# Editing a nanobody against a Dabb family protein

The starting design is a 113-residue nanobody modelled against a Dabb family protein from Bacteroidota, laying its CDR loops across a helical stretch and a neighboring strand. Nothing here has been made or tested, so every structure and binding effect is a prediction.

Target sequence: MVIFNLPYQEGSVEARTFLEDGTRILTAIPVVRNFQAFKQVSKKNDFQYGFSMVFANQDDYDIYNQHPDHVAFVQERWLKEVTDFLEIDLNRHH

Starting nanobody: EVQLVESGGGVVQPGGSLRLSCVASRIGYRLNMIAWYRQTPGNQRDWLATIDKGGLTAYADSVKGRFTVSRDNAKNTVYLQMNSLRPEDTALYYCRDRLYGYWGQGTLVTVSS

Co-folded model of the target and the binder:
């Protein structure tokens, strides 16, 4: 899971386009499961949005991380548009 | 608390070059996704370039072809190589780790004849 900020007004075309493009591109990667895009609504932090996805195991995460479409999204969109982020990666406890 | 530290700023003639460095103040903190910004008085900080942990880069159109961001992970250091400097490049230069949003204090670059 990642929560992040964009430099656009909340509800703008630019913000919506980023979220839609991220959803379309990343959901299409076969090892990605249950991709969801969110508004972050907790008052306990200043982040605006979130992406969530699930992987069967660490090997599938590594495939995702190195996948050409993920790499292209990072280089063309994420590095240019995301101003700050926090990543939380969880395994099941027990 | 992590603070980033920029260095390498100074005075240079138009057409000259400088290399800026960005390090973490805390031993053991690994730089993640580092972005360079600059700021002139009375203006917002302008994004210039970003490098991720794996070395992928992106640039603002205003500096593409003149500035190069790079990293040496063994030294835990990110660099900004600035070539063909112009008077309008005069600014306070900052690095930011976009993981958690940590900032540096800035290093001044002055380009003057």
């Amino acid at each position: 899971m990642v929560i992040f900020n964009l430099p656009y007004q909340e509800g703008s075309v630019e913000a919506r386009t980023f979220l839609e493009d991220g959803t379309r591109i990343l959901t299409a990667i076969p090892v990605v499961r249950n991709f969801q895009a969110f508004k972050q609504v907790s008052k306990k932090n200043d982040f605006q949005y979130g992406f969530s996805m699930v992987f069967a195991n660490q090997d599938d995460y590594d495939i995702y991380n190195q996948h050409p479409d993920h790499v292209a999204f990072v280089q063309e969109r994420w590095l240019k548009e995301v101003t700050d982020f926090l990543e939380i990666d969880l395994n099941r406890h027990h | 608390e992590v603070q980033l530290v920029e260095s390498g700023g100074g005075v240079v003639q138009p057409g000259g070059s400088l290399r800026l460095s960005c390090v973490a103040s805390r031993i053991g903190y690994r730089l993640n996704m580092i972005a360079w910004y600059r700021q002139t008085p009375g203006n917002q900080r302008d994004w210039l370039a970003t490098i991720d942990k794996g070395g992928l880069t992106a640039y603002a159109d205003s500096v593409k072809g003149r500035f190069t961001v790079s990293r040496d992970n063994a030294k835990n250091t990110v660099y900004l190589q600035m070539n063909s400097l112009r008077p309008e490049d005069t600014a306070l230069y900052y690095c930011r780790d976009r993981l958690y949003g940590y900032w540096g204090q800035g290093t001044l670059v002055t380009v003057s004849s």

Residues are numbered sequentially along each chain, with no antibody numbering scheme. The nanobody's CDR2 covers the target's helical residues Val71, Val74, Gln75, Leu79 and Lys80, and framework Trp47 also leans on that lysine. CDR3 runs along the target strand, pairing backbone to backbone with Phe85. Between the two regions, Met33 of CDR1 rests against target Trp78, Leu79 and Phe85.

Each round edits the best design so far, called the baseline, and is compared with it.

## CDR1 and CDR3 around the target's Phe85

Round 1 makes the CDR1 edit N32W, and predicted binding is essentially unchanged. The binder's Asn32 only grazes target Phe85, and tryptophan does no more despite its size. An aromatic ring seems to add little where it cannot settle onto the target, and the baseline keeps Asn32.

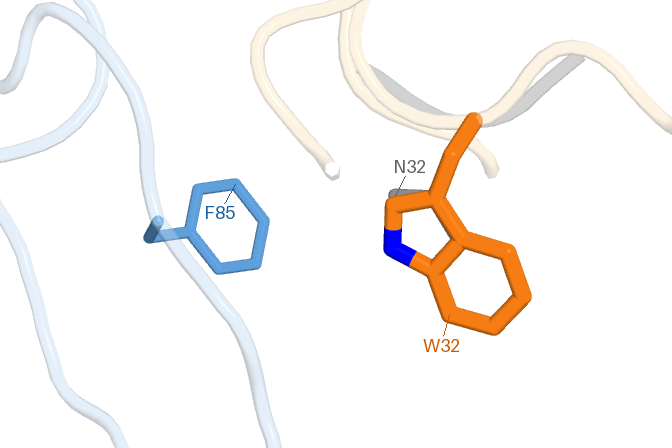
N32W beside target Phe85, with the old side chain in gray, the new one in orange and target residues in blue. Dashes in these pictures mark polar contacts in a single prediction; a bond that most other predictions lack is treated as absent in the text.

Round 2 tries R98Y in CDR3, which is computed to be strongly unfavorable. The binder's Arg98 hydrogen-bonds to the backbone of target Leu79 and Val82, lies against Val82, Thr83 and Phe85, and pairs its own backbone with Phe85. With tyrosine, the nanobody can no longer be placed reliably. Arginine offers several hydrogen-bond donors on a long, flexible stalk, which a rigid ring probably cannot imitate. Arg98 stays.

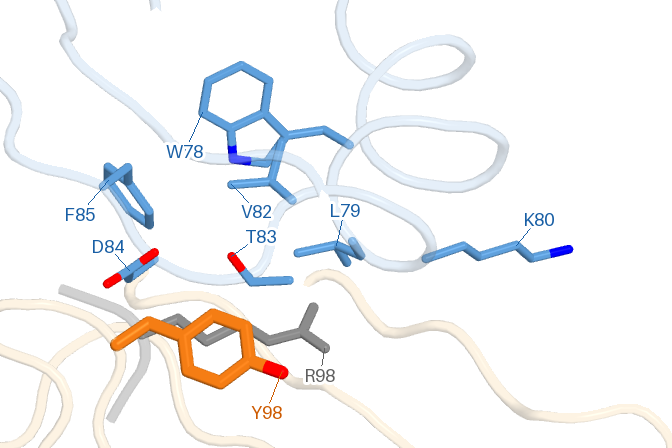
R98Y with target Trp78, Leu79, Lys80 and Val82 through Phe85.

In round 3, the CDR1 edit M33E is predicted to strengthen binding. Glutamate keeps methionine's packing against target Leu79 and Phe85 but gives up the packing on Trp78. These contacts alone do not explain the gain, though glutamate does preserve a slim, flexible stem while adding a polar tip. Glu33 enters the baseline.

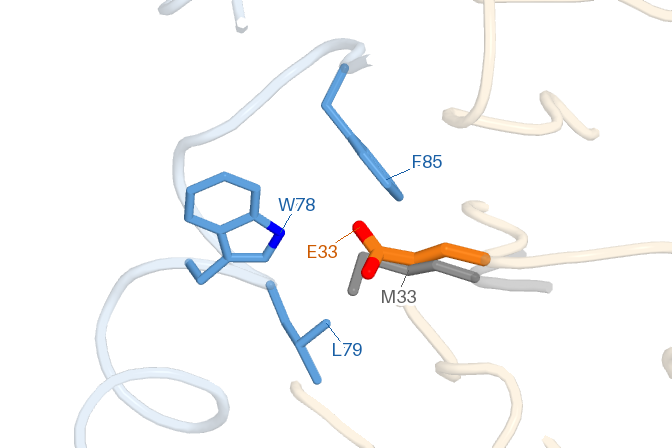
M33E with target Trp78, Leu79 and Phe85.

## The helical face and its neighbors

Round 4 introduces L56N in CDR2, and the modelled interface deteriorates sharply. In the baseline, the binder's Leu56 nestles against target Val74, Gln75 and Leu79, whereas the asparagine variant finds no dependable binding position. Asparagine is close to leucine in size, so the likely problem is a polar amide on a largely nonpolar patch. Leucine is retained.

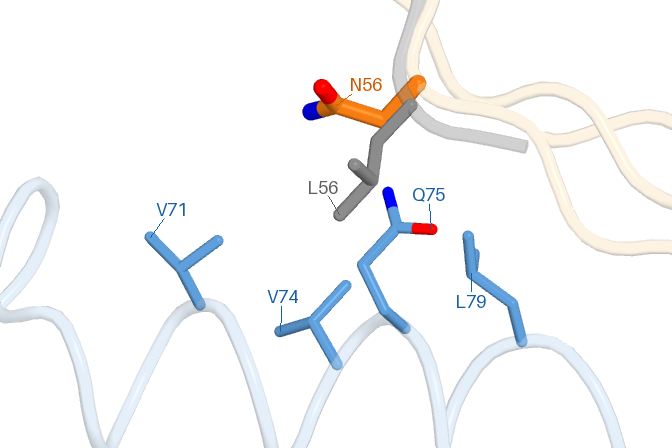
L56N with target Val71, Val74, Gln75 and Leu79.

With E33Y in round 5, predicted binding is much weaker. The binder's Glu33 sits against target Leu79 and Phe85, and once tyrosine replaces it the arrangement of the complex becomes uncertain. Those neighbors might seem inviting for a ring, but a space that accepts methionine and glutamate may be too tight for one. Glu33 remains.

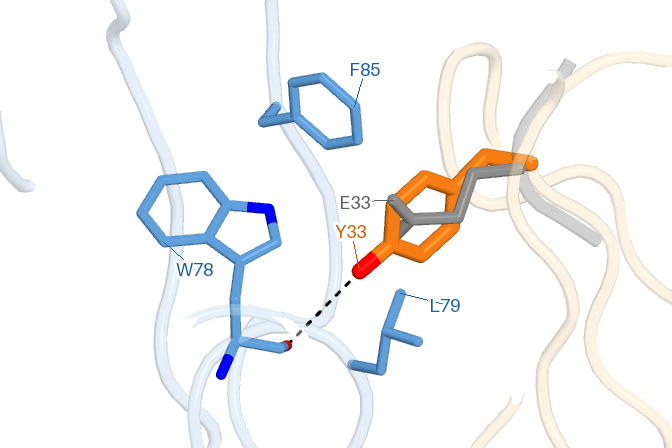
E33Y with target Trp78, Leu79 and Phe85.

Round 6 tests T57H in CDR2, with no appreciable effect on predicted binding. Threonine and histidine both hydrogen-bond to target Gln75 through their main chain. That bond does not require a particular side chain, which plausibly explains the tolerance. The baseline keeps Thr57.

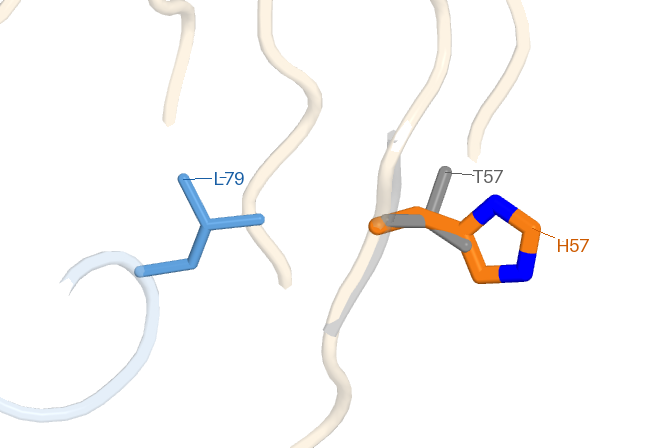
T57H near target Leu79.

Round 7 combines E33L with L56I, and the pair is predicted to impair binding severely. Before the edits, the binder's Glu33 touches target Leu79 and Phe85, and its Leu56 touches Val74, Gln75 and Leu79. Afterward, no trustworthy complex emerges. One edit removes a charge and the other moves a side-chain branch, but this round cannot separate their effects. Neither is kept.

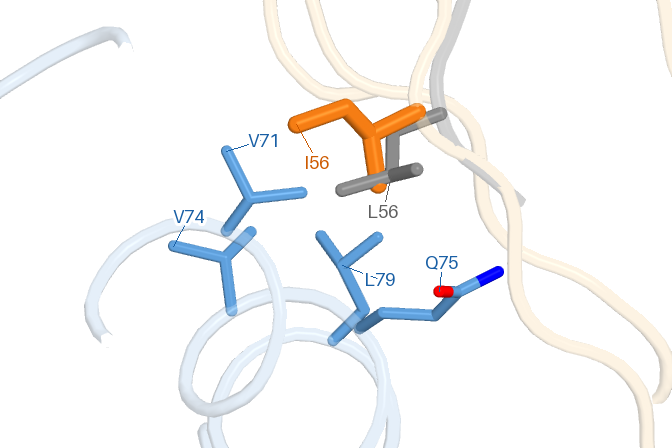
L56I with target Val71, Val74, Gln75 and Leu79.

Round 8 pairs N32D in CDR1 with D52N in CDR2, and the modelled interface improves. Before and after, binder position 32 merely brushes target Phe85, and position 52 is just as distant from Val74 and Leu79. The contacts therefore offer no explanation. In effect, a negative charge moves from one loop to the other with little change in shape, which might suit the local electrostatics. Neither edit can be credited alone, and both join the baseline.

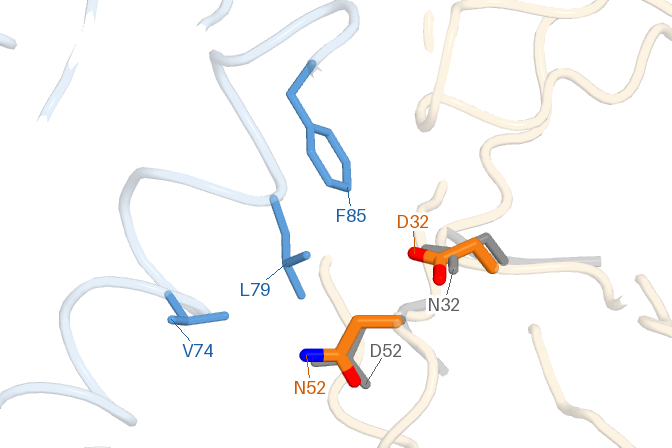
N32D and D52N with target Val74, Leu79 and Phe85.

## CDR3 along the strand

The round 9 edit, L99I, is computed to be unfavorable. Isoleucine still packs against target Phe85 as leucine does, but the neighboring binder residue, Tyr100, loses its backbone hydrogen bond to Phe85. Isoleucine branches at the beta carbon, right beside the main chain, and may nudge the loop out of alignment. Leu99 stays.

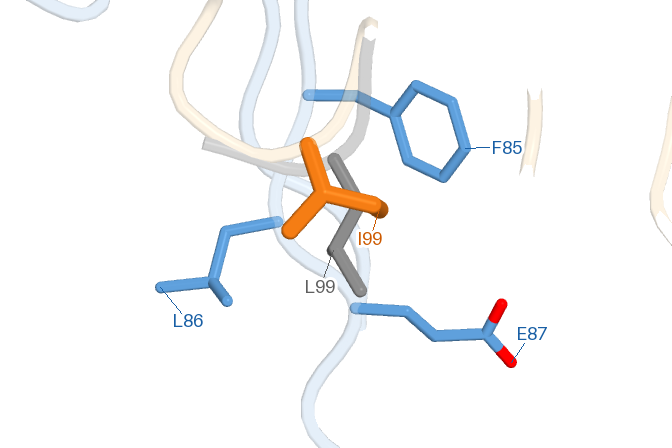
L99I with target Phe85, Leu86 and Glu87.

Round 10 puts L99T at the same position and is predicted to weaken binding. Where leucine lies against target Phe85, the shorter, more polar threonine hardly reaches it. Threonine is also beta-branched, so both results suggest a preference for leucine's shape, with its nonpolar bulk held farther from the backbone. The baseline is unchanged.

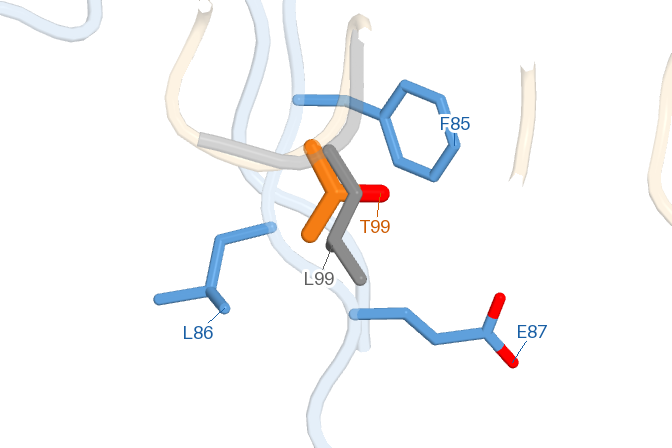
L99T with target Phe85, Leu86 and Glu87.

## Around the target's Leu79 and Lys80

Round 11 makes the CDR2 edits T50G and A58P, and predicted binding is far weaker. The binder's Thr50 both packs against target Leu79 and hydrogen-bonds to its backbone, while Ala58 fits against Leu79 and Lys80. The variant has no well-defined place on the target. Glycine removes the threonine hydroxyl and proline constrains the main chain, so either could be responsible. Both edits are dropped.

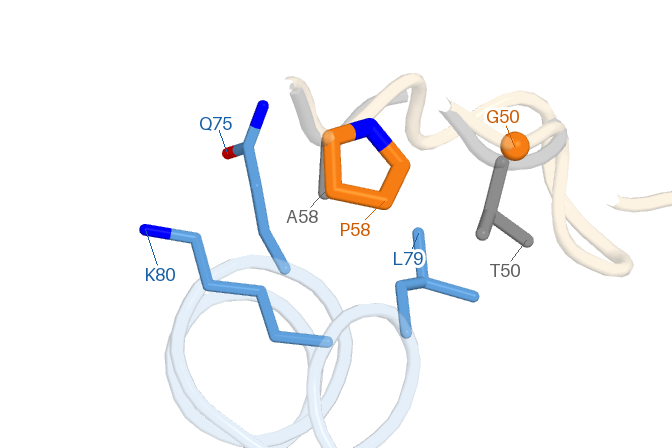
T50G and A58P laid onto the earlier design's pose, with target Gln75, Leu79 and Lys80.

A58K, in round 12, is computed to be highly unfavorable. The small methyl group of the binder's Ala58 tucks against target Leu79 and Lys80, and with lysine in its place the docking becomes unreliable. A long, positive side chain could crowd this spot, repel Lys80, or both. Alanine is retained.

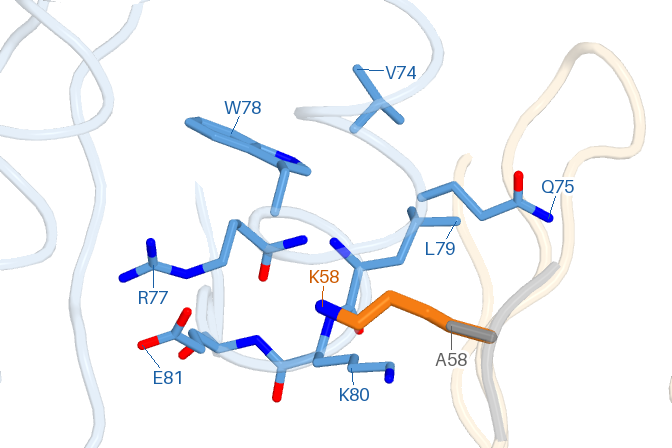
A58K laid onto the earlier design's pose, with target Val74, Gln75 and Arg77 through Glu81.

In round 13, N52Y and R98Y go in together, and the modelled interface deteriorates greatly. The binder's Asn52 only skims target Val74 and Leu79, whereas Arg98 bonds to the backbone of Leu79, Val82 and Phe85. The variant yields no credible placement. R98Y alone has the same effect in round 2, so it probably suffices here, leaving the influence of N52Y unknown. Neither is carried forward.

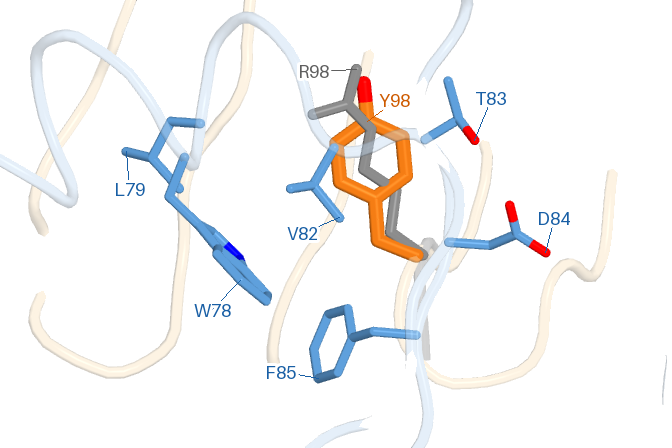
R98Y laid onto the earlier design's pose, with target Trp78, Leu79 and Val82 through Phe85.

## Across the strand and the helical face

Round 14 makes the CDR3 edit Y100G, which is predicted to improve binding. The binder's Tyr100 packs against target Leu86 and shares a backbone hydrogen bond with Phe85. Glycine gives up the packing but keeps the bond. The lost contact does not account for a gain, although glycine's flexibility may let the loop lie more comfortably along the strand. Gly100 becomes part of the baseline.

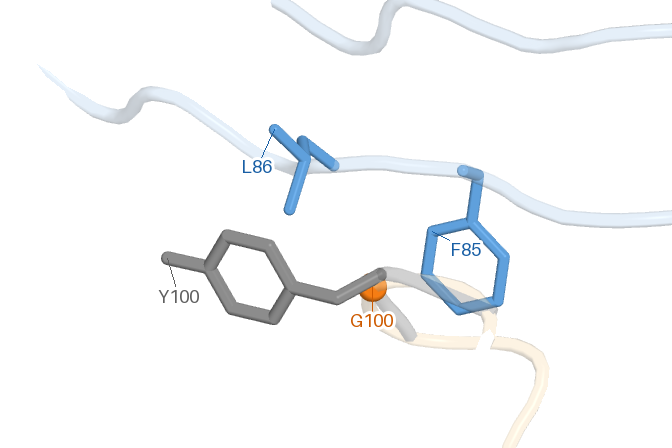
Y100G with target Phe85 and Leu86.

Round 15 applies L56I alone, and predicted binding stays about level. In this baseline the binder's Leu56 contacts target Val71 and Val74, and isoleucine extends that to Gln75 and Leu79 without a clear benefit. The patch appears to accept either aliphatic shape. This also points to E33L as the likelier cause of the round 7 result, though the baseline has since changed. Leu56 is kept.

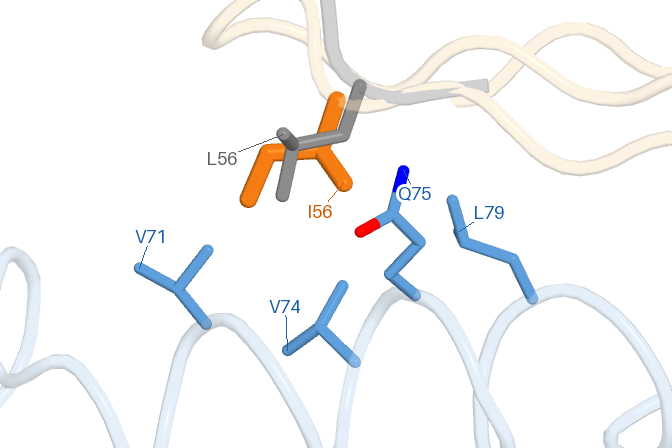
L56I with target Val71, Val74, Gln75 and Leu79.

The round 16 pair, E33Y and T50I, is predicted to weaken binding drastically. By now the binder's Glu33 hydrogen-bonds to target Trp78 as well as packing against Leu79 and Phe85, and Thr50 still bonds to the Leu79 backbone. With both replaced, the model cannot settle on a convincing complex. Isoleucine lacks threonine's hydroxyl, but E33Y is damaging by itself in round 5, so T50I cannot be judged separately. The baseline stands.

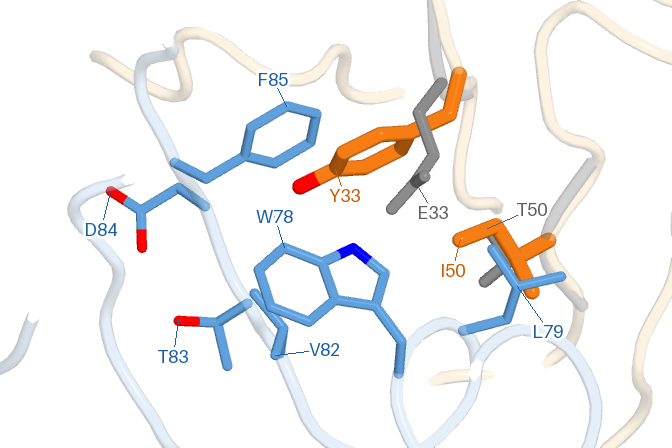
E33Y and T50I laid onto the earlier design's pose, with target Trp78, Leu79 and Val82 through Phe85.

Round 17 tries R96Q in CDR3, and the modelled interface neither improves nor deteriorates noticeably. Glutamine preserves arginine's hydrogen bond to the backbone of target Thr83 but loses the salt bridge and packing with Asp84. Elsewhere, the binder's Leu56 picks up contact with target Gln75. The salt bridge appears dispensable, perhaps because water competes for such charges. Arg96 remains.

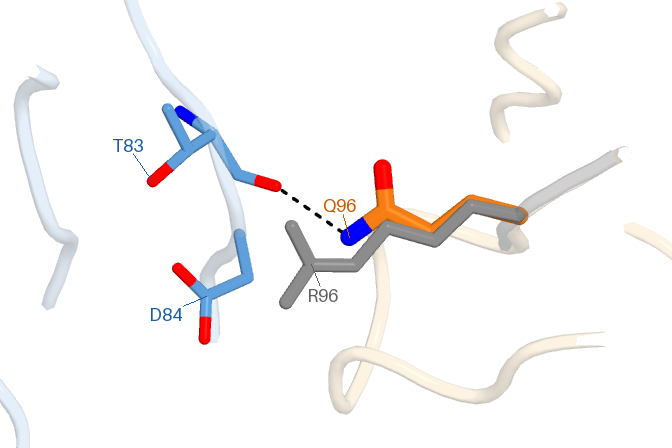
R96Q with target Thr83 and Asp84.

## What this target wants

The best design overall carries N32D, M33E, D52N and Y100G. Its interface is modelled with confidence, and its predicted binding is much stronger than that of the starting nanobody.

Final nanobody: EVQLVESGGGVVQPGGSLRLSCVASRIGYRLDEIAWYRQTPGNQRDWLATINKGGLTAYADSVKGRFTVSRDNAKNTVYLQMNSLRPEDTALYYCRDRLGGYWGQGTLVTVSS

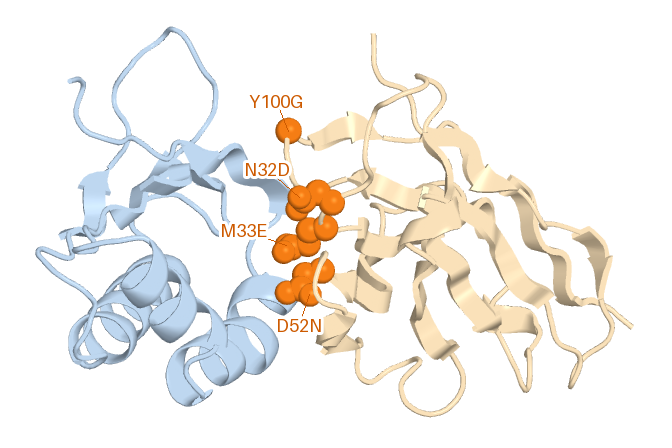
The whole final complex, with the target in pale blue, the binder in pale orange and side chains that differ from the start as orange spheres.

The predictions favor a binder that holds the target's Leu79 and Phe85 through close packing and backbone hydrogen bonds. In CDR3, they favor arginine at 98 to reach the backbone of target Leu79 and Val82, leucine at 99 against Phe85, and glycine at 100 continuing the backbone pairing. In CDR1, they favor a slender glutamate at 33, whose tip can bond to target Trp78.

On the helical face, the favored binder has leucine or isoleucine at 56 and a small alanine at 58. Thr50 is worth preserving for its bond to target Leu79, although it is never edited alone. Binder Asp32 and Asn52 are favored as a pair, while positions 57 and 96 tolerate histidine and glutamine, respectively.

The predictions argue against tyrosine at binder positions 33 and 98, probably leucine at 33, a polar amide at 56, lysine at 58 beside the target's Lys80, and beta-branched side chains at 99.